Interviewer: The target is a helix-turn-helix transcriptional regulator from Levilactobacillus brevis. Nothing here was tested for binding: every structure and every effect is computed by a prediction model.

Target sequence: MELAEIIGENLRVLMAISKIRVGELSTKSGISRNTITTLRKGKFKMIQTKSLQRLADCLNVTVAQLVTPFKEE

Starting antibody, heavy-chain then light-chain variable domain: VH: QVQLKQSGPGLVQPSQSLSITCTVSGFSEKDSRIHWVRQSPGKGLEWLGVIRKSGKMIYNTPFTSRLSINKDNSKSQVFFKMNSLQSNDTAIYYCARFSRRGFEKRTYWGQGTLVTVSA VL: DILLTQSPVILSVSPGERVSFSCRASQSVAFRLHWYQQRTNGSPRLLIKYIRLLADGIPSRFSGSGSGTDFTLSINSVESEDIADYYCQQGYNSPTTFGAGTKLELK

Predicted structure:
Amino acid sequence: MELAEIIGENLRVLMAISKIRVGELSTKSGISRNTITTLRKGKFKMIQTKSLQRLADCLNVTVAQLVTPFKEE
Amino acid sequence: QVQLKQSGPGLVQPSQSLSITCTVSGFSEKDSRIHWVRQSPGKGLEWLGVIRKSGKMIYNTPFTSRLSINKDNSKSQVFFKMNSLQSNDTAIYYCARFSRRGFEKRTYWGQGTLVTVSA
Amino acid sequence: DILLTQSPVILSVSPGERVSFSCRASQSVAFRLHWYQQRTNGSPRLLIKYIRLLADGIPSRFSGSGSGTDFTLSINSVESEDIADYYCQQGYNSPTTFGAGTKLELK
């Protein structure tokens, strides 16, 4: 699984756990709605390190947790 | 649609080998990881190992010397073999497919195979 | 290995009551904590994934909460079909591990 797919899946799951929608996350993180939607799809080629840190902060996780695959074993 | 069916009755003499076949119906090539878990009165639910789509096996450390997991993709079968059974290996043995992706909220488990190792 | 400690061992409640199951991890498992139900003679069944996300087909009377090391499964109004053993599982570190379970029985 590529890193973008991993981040996209983690972002979708963490938003569901936190009950936070794209609009609210956009407001809190300062990242545009379109960017968040693109990141959630997991098909992007680049992400700013600042964006990654802002998302982690808003979702109460570490950057490490955002980039860790959901695969068990 | 996906079902895991386990074969075999499980009375085993001490020091002998256990063999269980897990047959997967409703096959999906995207999700072919099959885990093995046993359940005993002494240790409860205990993860034993996994075989991946690629055939790569990962075993829980205490079992690495006596556990072998193999598969035959053409028959949609996974084979579990454990050697040198003793009485504390008495348990229900399951094959399972765990929920893999973030929004996949379903697991599939075989019916279980009760394995009794006579004392 | 991460130890999951479930308490109590047995819960005895009347139908319609609210019940809670505790699971404590020996170290943080972040959000990777799941709950399973096992009825007598049945295989384990996923109830809740990632602390609070209900599995497919699970009634809304089940809920989960917690973070890090302390997690709770709740049933807000117990029904007779809920008689079962309940297990937590962590998927944070290899090997994946399970709690020893809590038995729910009705009076």

Residues are numbered sequentially along each chain. The first design carries one substitution, light-chain A30F. What was A30 doing?

Designer: A30 sits in CDR-L1 and makes only marginal contact with the target's Q65. The design scores above the starting antibody, so A30F is carried forward. F30 now lies against Q65, and its neighbor, light-chain R32, forms a salt bridge with the target's E9. The likely reason is size: a phenyl ring covers surface that a methyl group cannot reach.

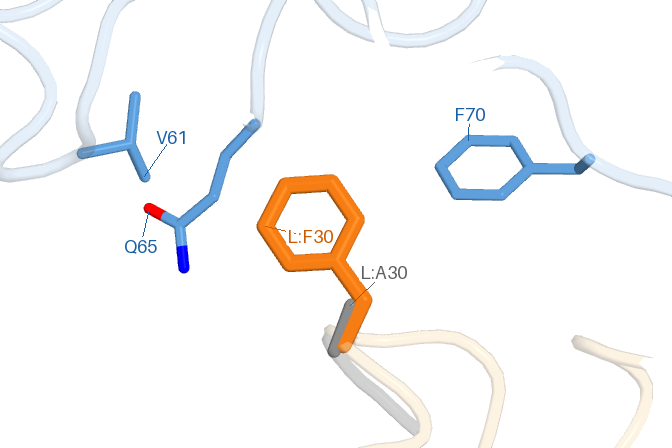
Light-chain A30F beside the target's V61, Q65 and F70, with the old side chain gray, the new one orange and the target's residues blue. Here and below, any dashes link polar atoms that lie close in one sampled model; the text goes by what most predictions agree on, which may be fewer bonds.

Interviewer: With F30 in the incumbent, the next design pairs light-chain F30V with light-chain H34N. What do those positions contribute?

Designer: F30 rests on the target's Q65. H34, also in CDR-L1, has no steady contact with the target. The pair is predicted to be deleterious, and the incumbent stays. V30 still touches Q65, so the contact list explains little. Valine's smaller, non-aromatic side chain may cover less surface, but the two substitutions were not separated.

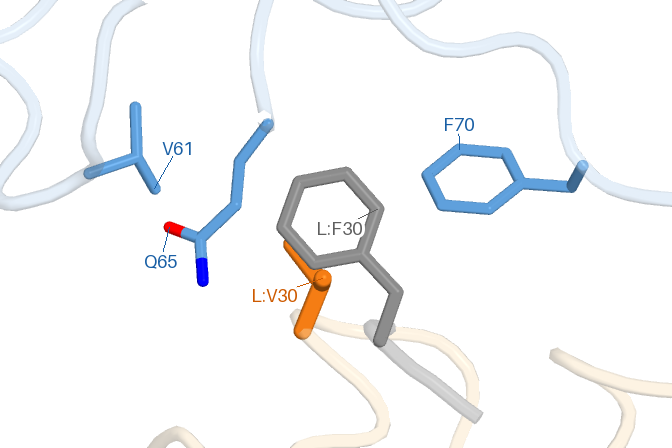
Light-chain F30V, shown with the target's V61, Q65 and F70.

Interviewer: Now heavy-chain H35R/light-chain R52N. Where do these sit?

Designer: H35, in CDR-H1, packs against the target's E73 and hydrogen-bonds to its backbone. Light-chain R52, in CDR-L2, lies on the target's I17 and hydrogen-bonds to that residue's backbone. Together the substitutions bring a predicted gain, and both enter the incumbent. R35 keeps the bond to the E73 backbone and adds a salt bridge with E72, while N52 keeps the bond to I17. Heavy-chain R33 and R52 also pair with E73. Positive charge probably suits the acidic end of the target, though the pair doesn't show how much each change contributes.

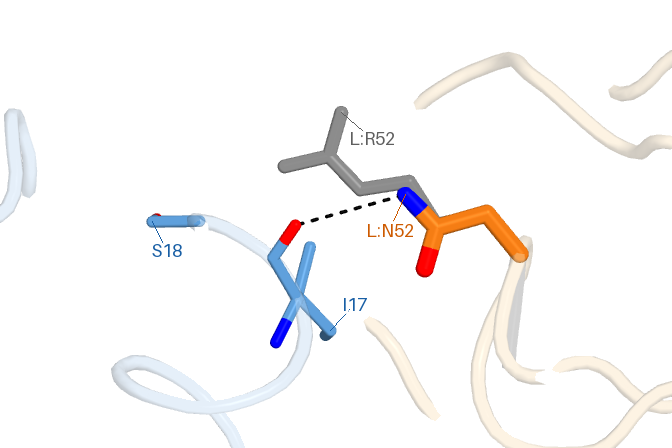
Light-chain R52N next to the target's I17 and S18.

Interviewer: What about light-chain T96V?

Designer: T96 is in CDR-L3, packed against the target's E72. This design is predicted to be neutral, so T96 stays. V96 shifts its contact to the neighboring E73. Threonine and valine are close in size, which may be why the exchange costs so little.

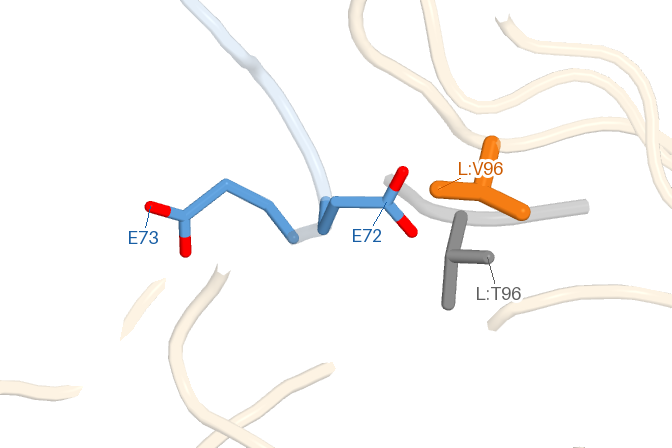
Light-chain T96V near the target's E72 and E73.

Interviewer: The next design changes two arginines: heavy-chain R52H/light-chain R32K.

Designer: Heavy-chain R52, in CDR-H2, forms a salt bridge with the target's E73. Light-chain R32 pairs with E9, hydrogen-bonds to N10 and packs on F70. With both replaced, the design is expected to be a weaker binder, and neither substitution is kept. H52 has no steady contact, and K32 retains only F70. The lost charge pairing plausibly accounts for the drop, but the design cannot say which arginine matters more.

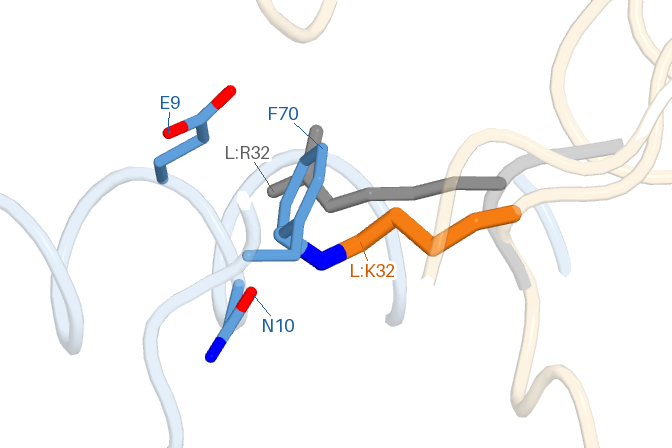
Light-chain R32K and the target's E9, N10 and F70.

Interviewer: Then light-chain N52D/light-chain T96R. An acid goes into CDR-L2 and a base into CDR-L3.

Designer: N52 hydrogen-bonds to the backbone of the target's I17, and T96 packs on E72. The outcome is a large predicted loss, and the incumbent is unchanged. The model no longer places this antibody reliably on the target, so there are no trustworthy new contacts to interpret. Nor can the blame be assigned to one substitution. An arginine near E72 and E73 might look attractive on charge alone, yet this pair fails in the prediction.

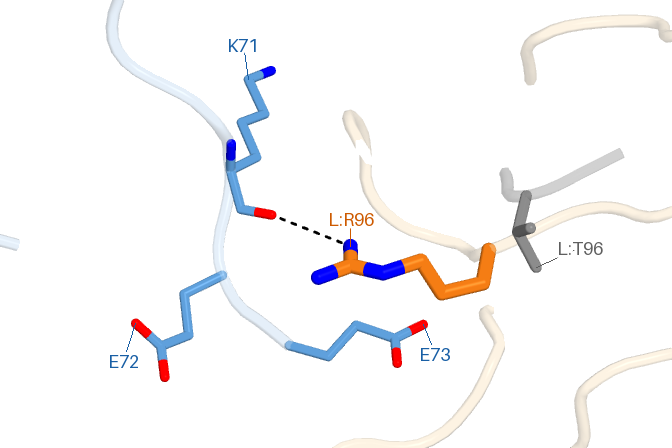
Light-chain T96R in the region of the target's K71, E72 and E73.

Interviewer: Light-chain L53F comes by itself. What does L53 touch?

Designer: L53, in CDR-L2, packs on the target's A16 and I17. Enlarging it scores far below the incumbent, and leucine remains. F53 finds no steady contact, and the neighboring N52 loses its hydrogen bond to the I17 backbone. The ring is probably too bulky for a spot that leucine fills well.

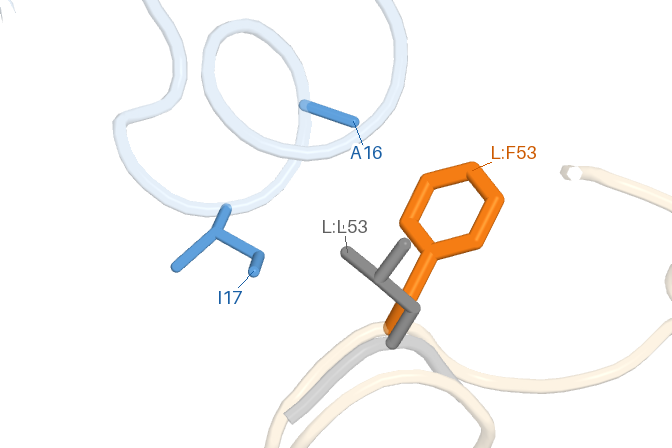
Light-chain L53F against the target's A16 and I17.

Interviewer: Back to position 52, this time with light-chain N52S alone.

Designer: N52 still holds the hydrogen bond to the I17 backbone. Replacing it makes no real difference to the score, and the incumbent keeps N52. S52 has just a marginal contact with I17, and the hydrogen bond is gone. That bond therefore seems dispensable in the model, perhaps because serine is small and polar enough to sit there without harm.

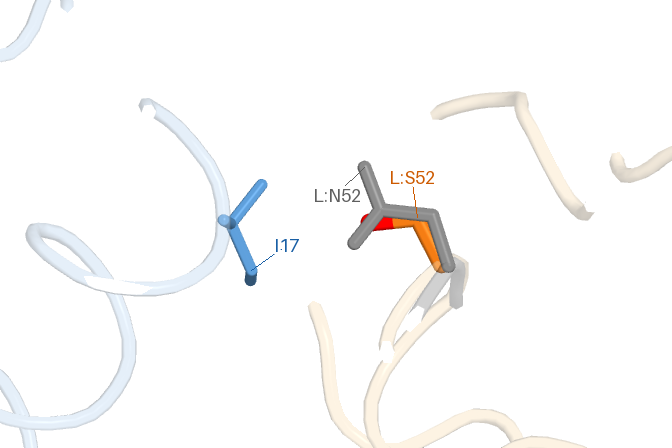
Light-chain N52S and the target's I17.

Interviewer: Next, heavy-chain G102D/light-chain S94R. Were the original residues doing much?

Designer: Not much. G102, in CDR-H3, has no steady contact, and S94, in CDR-L3, only grazes the target's K71, E72 and E73. The design is expected to be a stronger binder than the incumbent, and both substitutions are carried forward. R94 packs on K71 and hydrogen-bonds to the backbone of E72, while D102 still has no steady contact. The longer, positively charged side chain at 94 offers a plausible reason, though D102's share is unresolved.

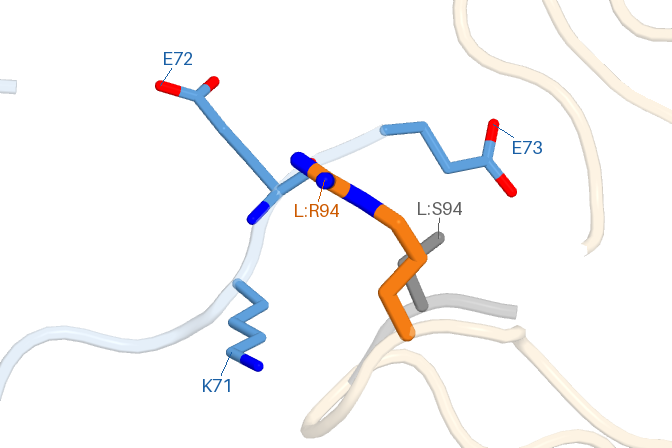
Light-chain S94R by the target's K71, E72 and E73.

Interviewer: Now light-chain R32L/light-chain Y50G, which alters two residues that both touch E9.

Designer: Yes. R32 pairs with the target's E9, hydrogen-bonds to N10 and packs on F70. Y50, in CDR-L2, hydrogen-bonds to E9 and packs on V13 and I17. The design is predicted to be strongly deleterious, so both residues stay. No dependable placement on the target survives. Leucine removes a charge and glycine removes an entire aromatic side chain, which fits the collapse, but their effects cannot be separated.

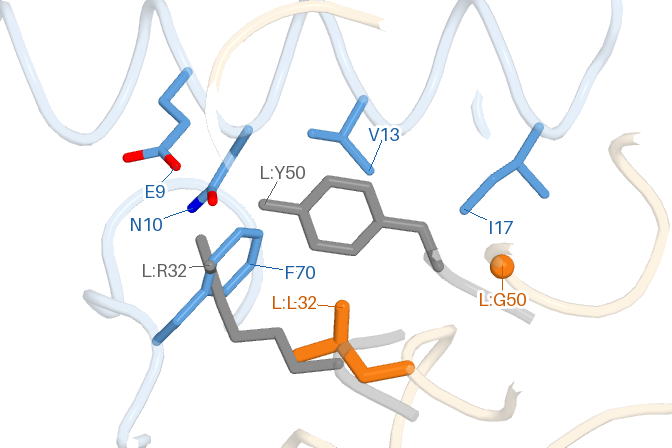
Light-chain R32L and Y50G among the target's E9, N10, V13, I17 and F70.

Interviewer: Light-chain N93S is a smaller change.

Designer: N93, in CDR-L3, brushes the target's K71. The design scores level with the incumbent, which keeps asparagine. S93 brushes K71 in the same way. One small polar residue replaces another where little contact is at stake.

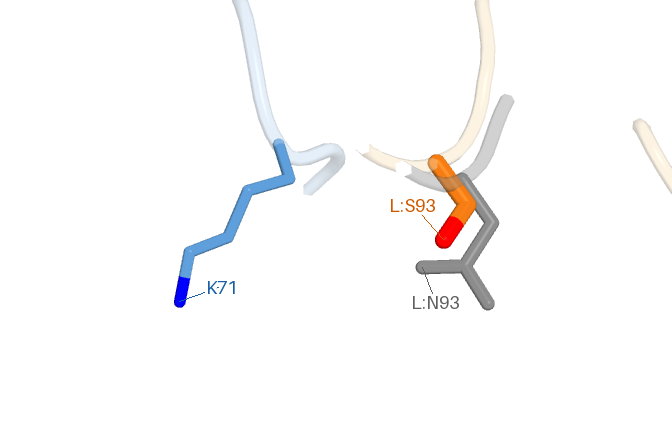
Light-chain N93S close to the target's K71.

Interviewer: And light-chain Q89H?

Designer: Q89, also in CDR-L3, has a slight contact with the target's E73. Here too the prediction is neutral, and Q89 stays. H89 has no steady contact, so little was there to lose.

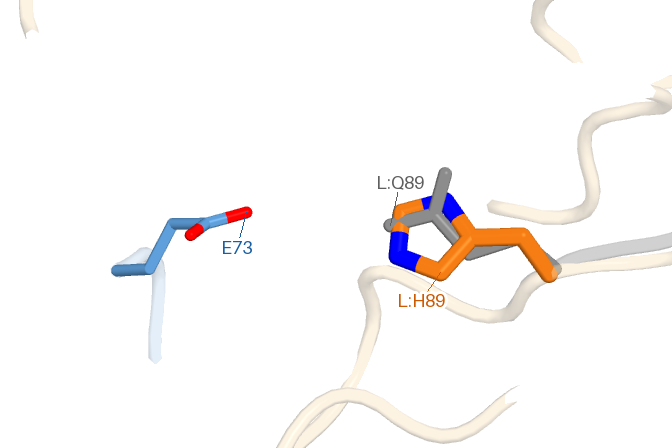
Light-chain Q89H with the target's E73.

Interviewer: Light-chain F31M swaps an aromatic residue for a flexible one. How buried is F31?

Designer: It packs on four target residues: N10, V13, L14 and I17. Even so, no predicted gain or loss follows, and the incumbent is unchanged. M31 touches the same four residues. Bulk and greasiness seem to matter here more than aromaticity.

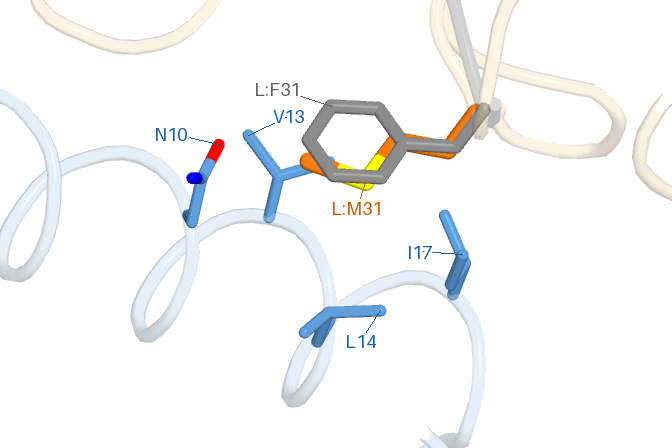
Light-chain F31M over the target's N10, V13, L14 and I17.

Interviewer: Heavy-chain F103D puts a charge where there was a ring.

Designer: F103, in CDR-H3, packs on the target's R12 and A16. Its replacement is predicted to be beneficial, and D103 joins the incumbent. D103 itself has no steady contact. Nearby, D102 now packs on E9 and V13, and heavy-chain R100 packs on M1. These shifts don't clearly explain the gain; they suggest only that the phenylalanine was not needed.

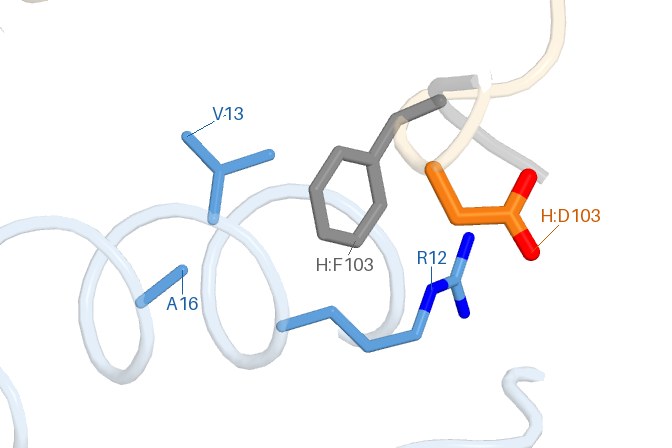
Heavy-chain F103D facing the target's R12, V13 and A16.

Interviewer: Then heavy-chain F98H/heavy-chain D102I.

Designer: F98 packs on the target's E73. D102 forms a salt bridge with R12 and packs on E9, R12 and V13, despite sharing E9's negative charge. The pair scores below the incumbent and is not adopted. H98 hydrogen-bonds to E72, but I102 keeps only V13. Losing the charge pairing with R12 may contribute, though F98H could also be responsible.

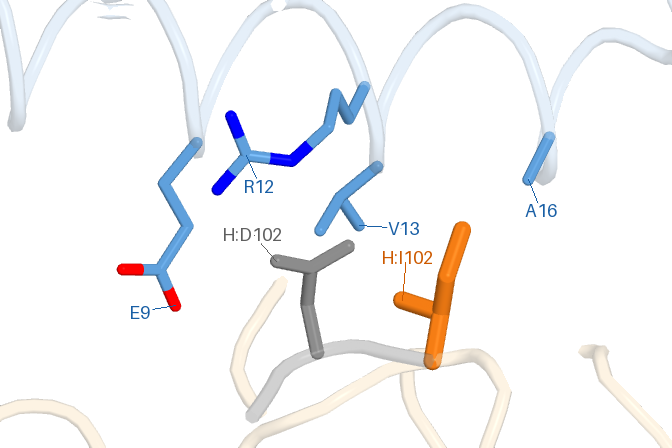
Heavy-chain D102I around the target's E9, R12, V13 and A16.

Interviewer: So which design stands as the overall best?

Designer: The one that introduced heavy-chain F103D. It also carries heavy-chain H35R and G102D, and light-chain A30F, R52N and S94R. It scores far above the starting antibody.

Final antibody, heavy-chain then light-chain variable domain: VH: QVQLKQSGPGLVQPSQSLSITCTVSGFSEKDSRIRWVRQSPGKGLEWLGVIRKSGKMIYNTPFTSRLSINKDNSKSQVFFKMNSLQSNDTAIYYCARFSRRDDEKRTYWGQGTLVTVSA VL: DILLTQSPVILSVSPGERVSFSCRASQSVFFRLHWYQQRTNGSPRLLIKYINLLADGIPSRFSGSGSGTDFTLSINSVESEDIADYYCQQGYNRPTTFGAGTKLELK

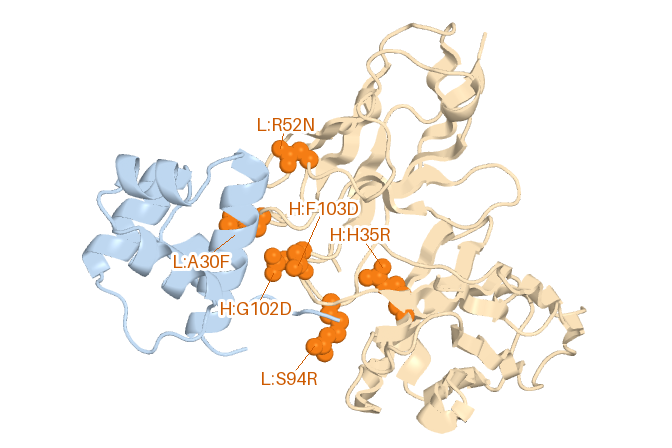
The whole final complex, with the target pale blue, the antibody pale orange and the side chains that differ from the start as orange spheres.

Interviewer: What does this target want from a binder?

Designer: The predictions favor two things. The first is positive charge around the acidic end, E72 and E73: heavy-chain R33, R35 and R52 and light-chain R94 all reach it. Placement matters, since arginine at light-chain 96 appears in a failed pair. Light-chain R32 serves E9 instead, and both designs that replace it lose ground, though always alongside another change.

The second is a well-fitted greasy patch over V13, L14, A16 and I17. Light-chain 31 accepts phenylalanine or methionine, and 53 favors leucine over the larger phenylalanine. Y50 looks worth keeping, although it was removed only together with R32. At light-chain 30, phenylalanine beats alanine, and valine appears only in a losing pair.

Light-chain 52 tolerates asparagine or serine; aspartate is a risk, seen only in a failed pair. Light-chain 89 and 93 matter little in the changes tried. In CDR-H3, aspartate is favored over phenylalanine at 103, while the case for D102 is suggestive because its changes always came in pairs.